Target, a PP2C family protein-serine/threonine phosphatase from Segatella (possibly a single domain): MIDIKYCSQKGLCDTNQDFILCKQLQDGSCIAILADGMGGLQYGEIAAATVAQSIYKILAEHNSVDIRELLAKAFEQADIAVADKCKELCCKMGAAVTVLYIKDDTAYYAWQGNVRLYYKKEKGIHQLTEDHQKEGDNCTFLTRCVNGRGFRNPISIQETKISDMDLLFLCTDG

Starting binder, a 113-residue nanobody: DVQLQASGGGSVQAGGSLRLSCVASQNLDRFDILGWYRQVPGSQRERVALIYGDLTDYAGSVEGRFTISRDNAKNSIYLQMNNLKPEDSAVYYCRAASRDDYWGQGTQVTVSS

The two are predicted to dock like this:
């Protein structure tokens, strides 16, 4: 059995807008979601929670065997939920998010943005995700996120065997 | 306008328990975020526990020891704090947020060794 850890850091901002969820389903599958919210005041926190809840509900209530398709559906529903919340609250908000779904010895992971999934094997640490960001003048900008405006490209979804890994962990950029 | 009234703080020995309560002047269903935060003098306010819909999120330092809950009939948010440690000593504030962001007045928790 592999351990799942997470790291959420309140960088130089005045509040932490992350939302973390780690749950085991009735069939023994495990879900981990780390969302990093973007928005002023309380809206980043609301966006992160909205994304995590929307994804979790799809993953937890499914009756499908195709985890990749399920993850794609979950992200689509999360984007709709953020769009609805943006309209309700009359604001712009979004979140970077990475979802880890473990069934048997396979980890399925899907992401939009720069929330990173790593694995540790012996002394090595390796990033499984690739950041959706680009460098600007003295800053970085997300190129993909869940913000209610749809996805220009298919969401990033991958799978890997975990039987030879010591640890999986999720981190926000901080 | 929404008012939040926090209560239930007090002094307790390490290993003890306390239950915080926060009564809102309006129905809790109108809020997206319900939560408990704490602050030690000289430090920033930190999130302890948060409810969003059916989901909860806990700070790592309190995971497994604290439980956040709500009672919609009483417009109340609770924090059950078990196995308290001196490091848990702080003023605890409840929060309810959506378009607007509301905070309770705080309740002091003091845990002695």

Residues are numbered sequentially along each chain, without an antibody numbering scheme. All structures and binding effects described here were predicted by computation, not measured.

The site spanned a helical face of the target, including Gln42, Glu45, Ile46, Ala49 and Gln53, and neighboring strand residues Asp18 to Leu21. The binder's CDR2 lay across target Phe19, Leu21 and Gln53, CDR1 met Ile46 and Lys85, and CDR3 reached Gln42, Glu45 and Leu89. Each design was compared with the parent sequence, the best found up to that point.

## Design 1: Y52N + D57Y

Y52N + D57Y, both in CDR2, was disfavored by the calculation. Binder Tyr52 had packed against target Ala49, Thr50 and Gln53 and hydrogen-bonded to Thr50, whereas Asn52 reached only Ala49. Tyr57 kept the contact with target Phe19 and added Ile20, which may not have offset the lost helix contacts.

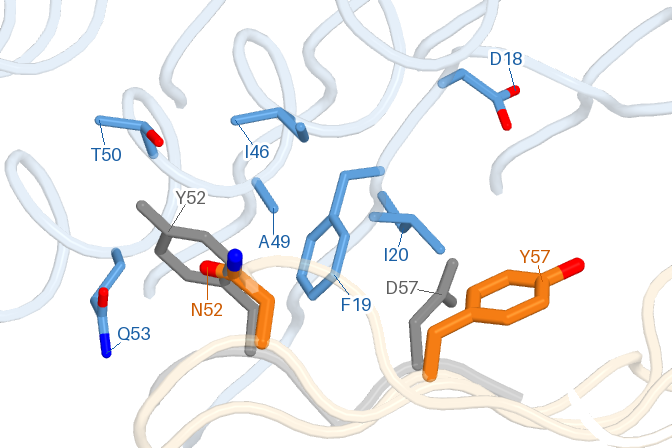
Y52N + D57Y near target Phe19, Ile20, Ala49, Thr50 and Gln53, with old side chains gray, new ones orange and target residues blue. Each close-up shows one of several predicted models, with close polar atoms joined by dashes; the description keeps to bonds found in a majority of the models.

## Design 2: Y52W + S98N

The calculation disfavored Y52W + S98N. Trp52 covered the same target residues as tyrosine but lacked the hydrogen bond to Thr50, a possible cost. In CDR3, Asn98 preserved the backbone hydrogen bond to target Gln42.

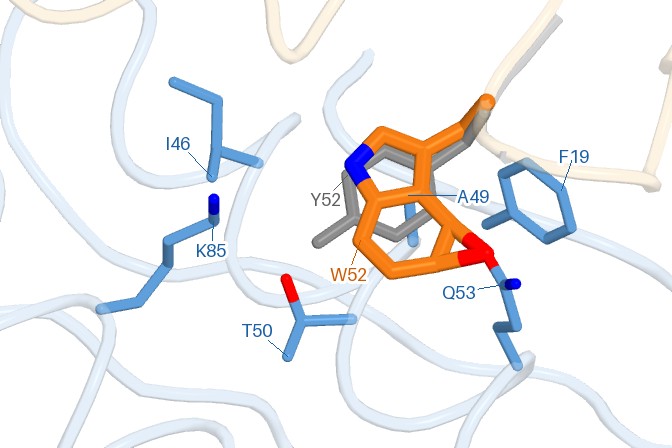
Y52W beside target Ala49, Thr50 and Gln53.

## Design 3: I33L + L55D

I33L + L55D was disfavored. In CDR1, Leu33 packed against target Glu45 and Ile46 as isoleucine had. In CDR2, Asp55 gained a salt bridge to target Lys23 and a hydrogen bond to Gln53, but gave up leucine's packing against Phe19 and Gln53. Placing a charge on this largely nonpolar patch was the likelier liability.

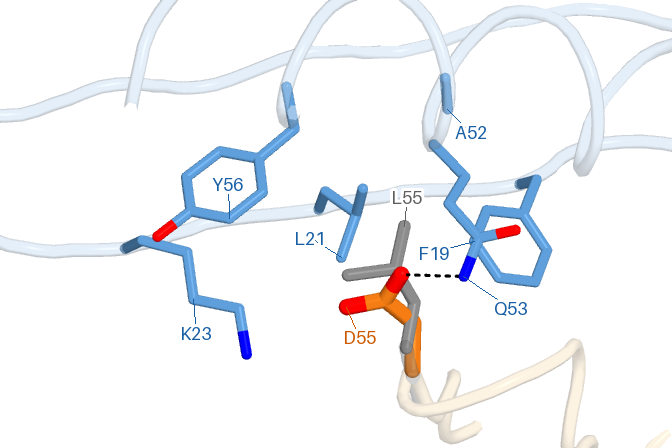
L55D among target Phe19, Leu21, Lys23 and Gln53.

## Design 4: Y52S + S98E

The pair Y52S + S98E was disfavored by the calculation. Ser52 traded the ring's packing and its bond to target Thr50 for hydrogen bonds to Gln53. Glu98 retained the backbone bond to target Gln42, with no new partner for its charge. Either edit could have been responsible.

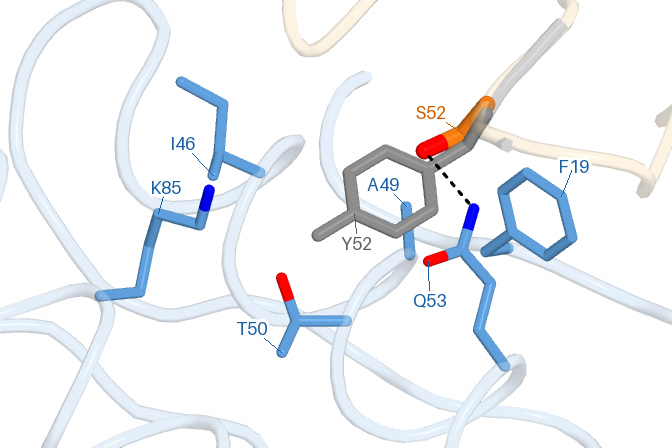
Y52S beside target Ala49, Thr50 and Gln53.

## Design 5: Y52S + R99F

Y52S + R99F was neither favored nor disfavored, and the parent sequence was retained. Ser52 again bonded to target Gln53 and now also touched Phe19. In CDR3, Phe99 kept arginine's backbone bonds to target Gln42 and Tyr43 and its packing against Leu89, but lost Glu88 and Cys90. Tyr52 and Arg99 thus appeared replaceable, although opposing effects could have cancelled.

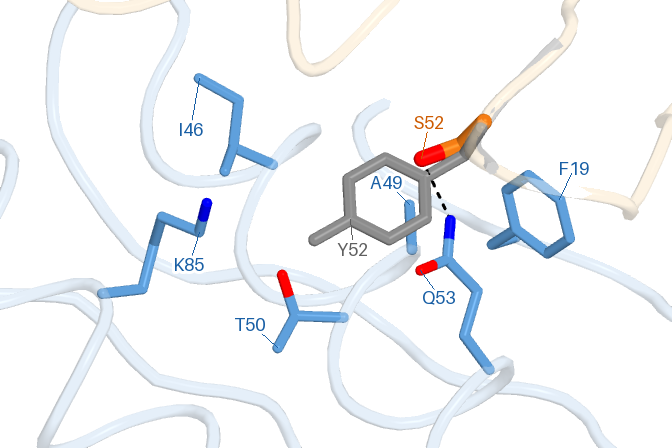
Y52S with target Phe19, Thr50 and Gln53.

## Design 6: I33V + G53D

The calculation strongly disfavored I33V + G53D. Binder Ile33 had rested on target Glu45 and Ile46, while Gly53 in CDR2 only grazed target Gln53. The variant could not be placed reliably on the target, so no contacts were available to explain the result.

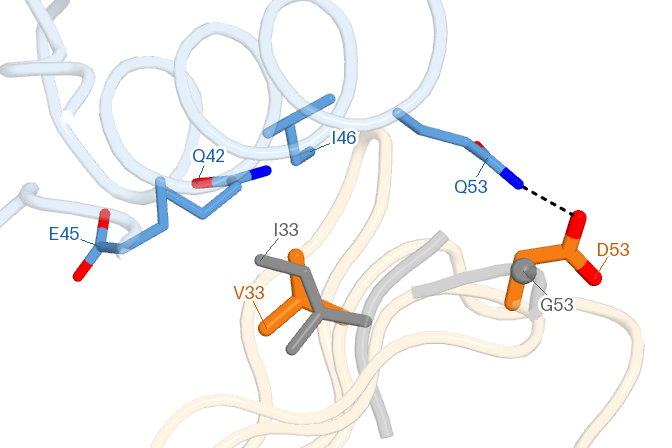
I33V + G53D near target Glu45, Ile46 and Gln53.

## Design 7: D57S + D100E

D57S + D100E was strongly favored and became the parent sequence. Ser57 stayed against target Phe19 and added a hydrogen bond to the backbone of Ile20. A small, neutral hydroxyl plausibly suited this strand better than a carboxylate close to target Asp18. In CDR3, Glu100 remained as marginal to target Gln42 as aspartate had been, while binder Asp101 gained packing on Gln42 and Tyr52 on Phe19. The contacts pointed toward Ser57, but the edits were not tested separately.

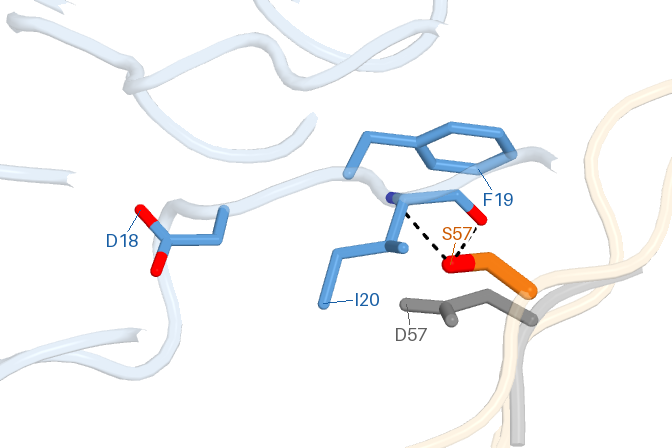
D57S beside target Asp18, Phe19 and Ile20.

## Design 8: I33R + L55H

I33R + L55H was strongly disfavored by the calculation. No dependable binding arrangement emerged. In the parent sequence, Ile33 had contacted target Ile46, and Leu55 had nestled among target Phe19, Leu21, Gln53 and Tyr56. Polar replacements probably fitted these nonpolar contacts poorly.

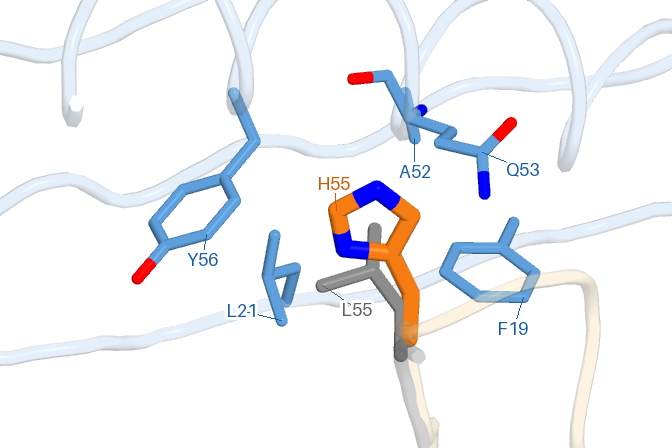
L55H, laid onto the parent's pose, among target Phe19, Leu21, Gln53 and Tyr56.

## Design 9: L55N + A97V

The calculation also weighed heavily against L55N + A97V. Of leucine's target partners, Asn55 kept only Leu21. In CDR3, Val97 added target Ile46 to alanine's contact with Gln42, while binder Arg99 lost its bond to Tyr43 and gained one to the Leu89 backbone. Lost packing at position 55 seemed the most probable cause.

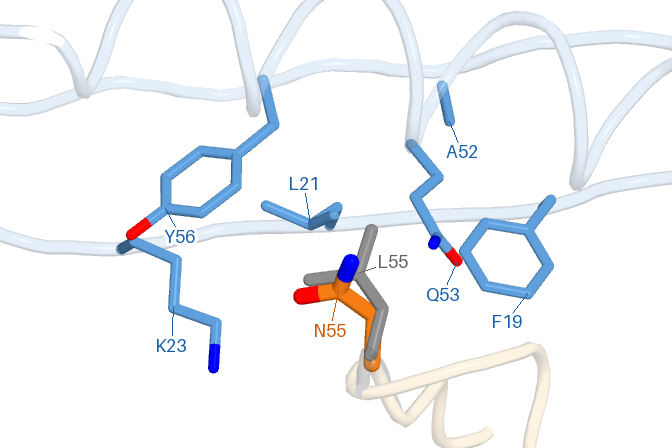
L55N among target Phe19, Leu21, Gln53 and Tyr56.

## Design 10: I33L + G53D

I33L + G53D was favored by the calculation, and both edits were carried forward. Leu33 packed against target Glu45 where isoleucine had touched Ile46, and Asp53 formed a hydrogen bond to target Gln53 that glycine had lacked. Framework Arg47 also gained packing against target Asp18. Both edits had appeared in disfavored designs, so their effects seemed to depend on the accompanying sequence.

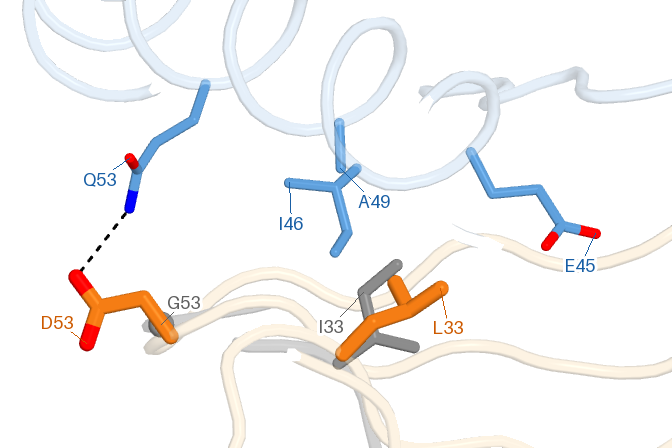
I33L + G53D near target Glu45, Ile46 and Gln53.

## Design 11: L33N + E100Y

L33N + E100Y was strongly disfavored. Asn33 replaced leucine's packing on target Glu45 with a hydrogen bond to its backbone and a contact with Ile46. Tyr100, like glutamate, scarcely reached target Gln42, and binder Arg47 lost its packing on Asp18. An amide may have suited the helix surface less well than leucine, but the contacts did not explain the size of the drop.

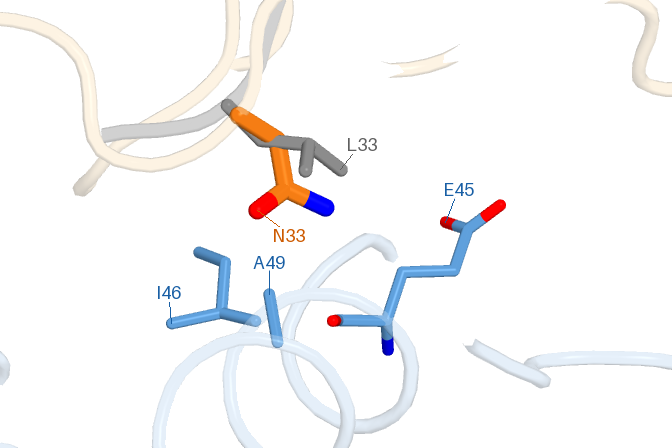
L33N beside target Glu45, Ile46 and Ala49.

## Design 12: L50M + R95Y

The calculation strongly disfavored L50M + R95Y. In CDR3, Arg95 had formed a salt bridge with target Glu45 and packed against Gln42, whereas Tyr95 only brushed them. In CDR2, Met50 largely lost leucine's contact with target Phe19. Both the missing charge pair and the looser packing could have contributed.

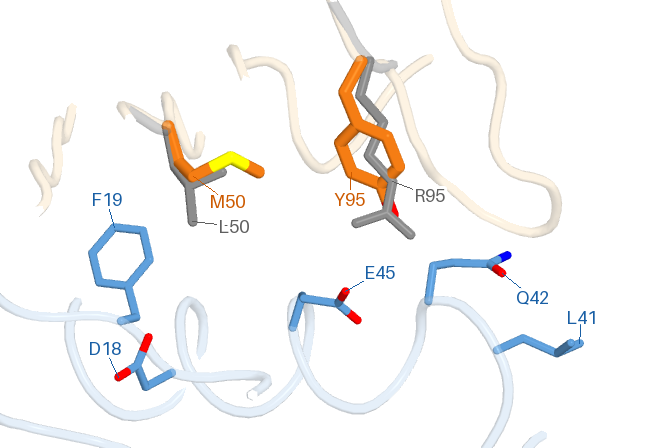
L50M + R95Y near target Phe19, Gln42 and Glu45.

## Design 13: Y52T + A97P

Y52T + A97P was favored and became the parent sequence. Thr52 gave up tyrosine's contacts with target Ala49 and Thr50, kept Phe19 and hydrogen-bonded to Gln53. Binder Asp54 took over from Asp53 in bonding to target Gln53, and Leu33 reached Ala49. Pro97 added target Ile46 to the Gln42 contact and may have stiffened CDR3. Serine at 52 and valine at 97 had made similar contacts in designs that were not favored, so the gain could not be assigned to either edit.

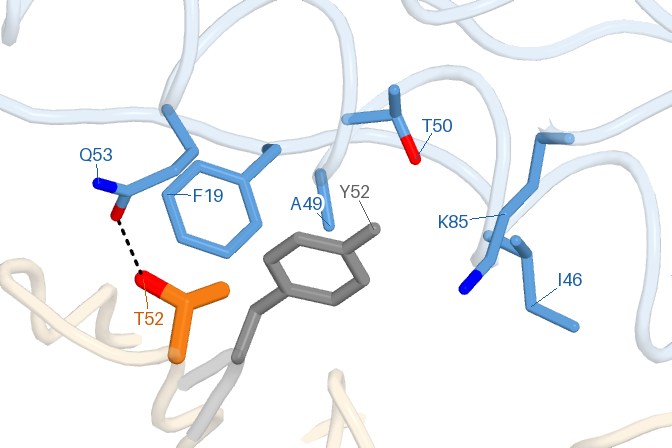
Y52T with target Phe19, Ala49, Thr50 and Gln53.

## Design 14: L55Q + R95W

L55Q + R95W was strongly disfavored by the calculation. The modelled complex was too uncertain for its contacts to be read. The edits removed both the leucine that had packed among target Phe19, Leu21, Ala52, Gln53 and Tyr56 and the arginine paired with target Glu45, and either loss might have sufficed.

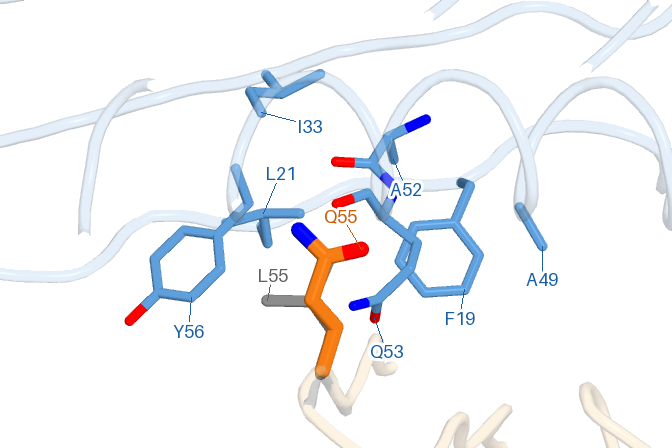
L55Q, laid onto the parent's pose, among target Phe19, Leu21, Ala52, Gln53 and Tyr56.

## Design 15: S57G + Y58F

The calculation disfavored S57G + Y58F, both in CDR2. Gly57 lost serine's packing on target Phe19 and its bond to the Ile20 backbone, and Phe58 no longer kept even tyrosine's faint contact with Ile20. Framework Arg45 and Arg47 also lost their backbone bonds to target Asn16, suggesting that this edge of the interface had loosened.

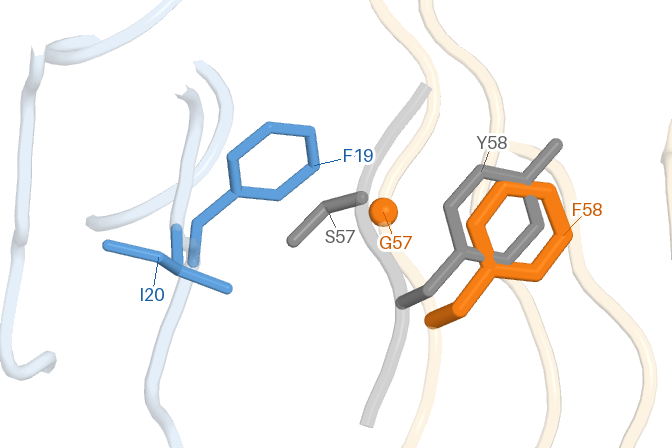
S57G + Y58F beside target Phe19 and Ile20.

## Design 16: L55H + T56Q

The CDR2 pair L55H + T56Q was disfavored. His55 retained target Leu21, Gln53 and Tyr56 but lost Phe19 and Ala52, and binder Asp54 lost its contacts with Gln53. Gln56 remained peripheral, as threonine had been. A polar ring probably filled the patch less well than leucine.

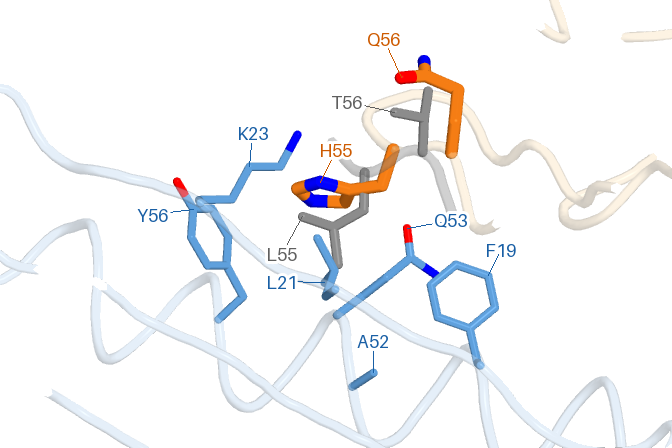
L55H + T56Q near target Phe19, Leu21, Ala52, Gln53 and Tyr56.

## Final design

Design 13 was the best overall. It carried I33L + Y52T + G53D + D57S + A97P + D100E, was strongly favored over the starting binder and had a confidently predicted interface.

Final sequence: DVQLQASGGGSVQAGGSLRLSCVASQNLDRFDLLGWYRQVPGSQRERVALITDDLTSYAGSVEGRFTISRDNAKNSIYLQMNNLKPEDSAVYYCRAPSREDYWGQGTQVTVSS

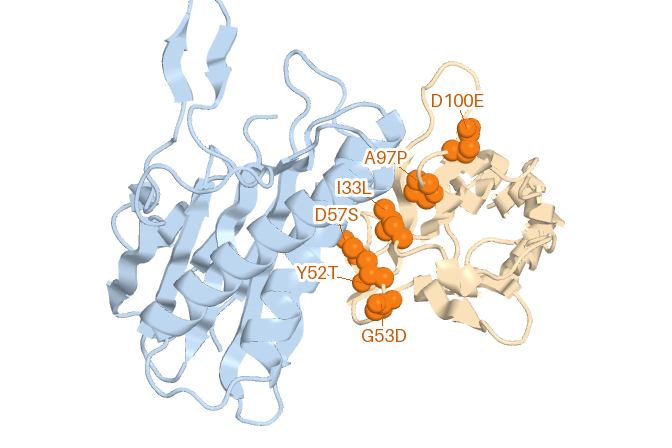
The final complex, with the target pale blue, the binder pale orange and side chains that differ from the start as orange spheres.

## What the predictions favored

The predictions favored leucine at binder position 55, against target Phe19, Leu21, Ala52, Gln53 and Tyr56, and arginine at 95, paired with target Glu45. Every design with a polar or charged residue at 55, or an aromatic one at 95, was disfavored. Because all edits came in pairs, these preferences remain inferences.

Along the target strand, the favored combination was Leu50 on Phe19 and a small hydroxyl side chain, Ser57, bonded to the Ile20 backbone. On the helix, it was aliphatic Leu33 over Glu45, Ile46 and Ala49, Pro97 against Gln42 and Ile46, and polar Thr52 and Asp54 bonded to Gln53. Designs with valine, arginine or asparagine at 33, or glycine or tyrosine at 57, fared worse.

The binder's Asp32 salt bridge to target Lys85, its Arg45 and Arg47 backbone bonds to Asn16, and its Ser98 and Arg99 backbone bonds to Gln42 completed the main contacts. Overall, the predictions favored adding hydrogen bonds around the nonpolar contacts at 33 and 55, and disfavored trading those contacts for polar ones.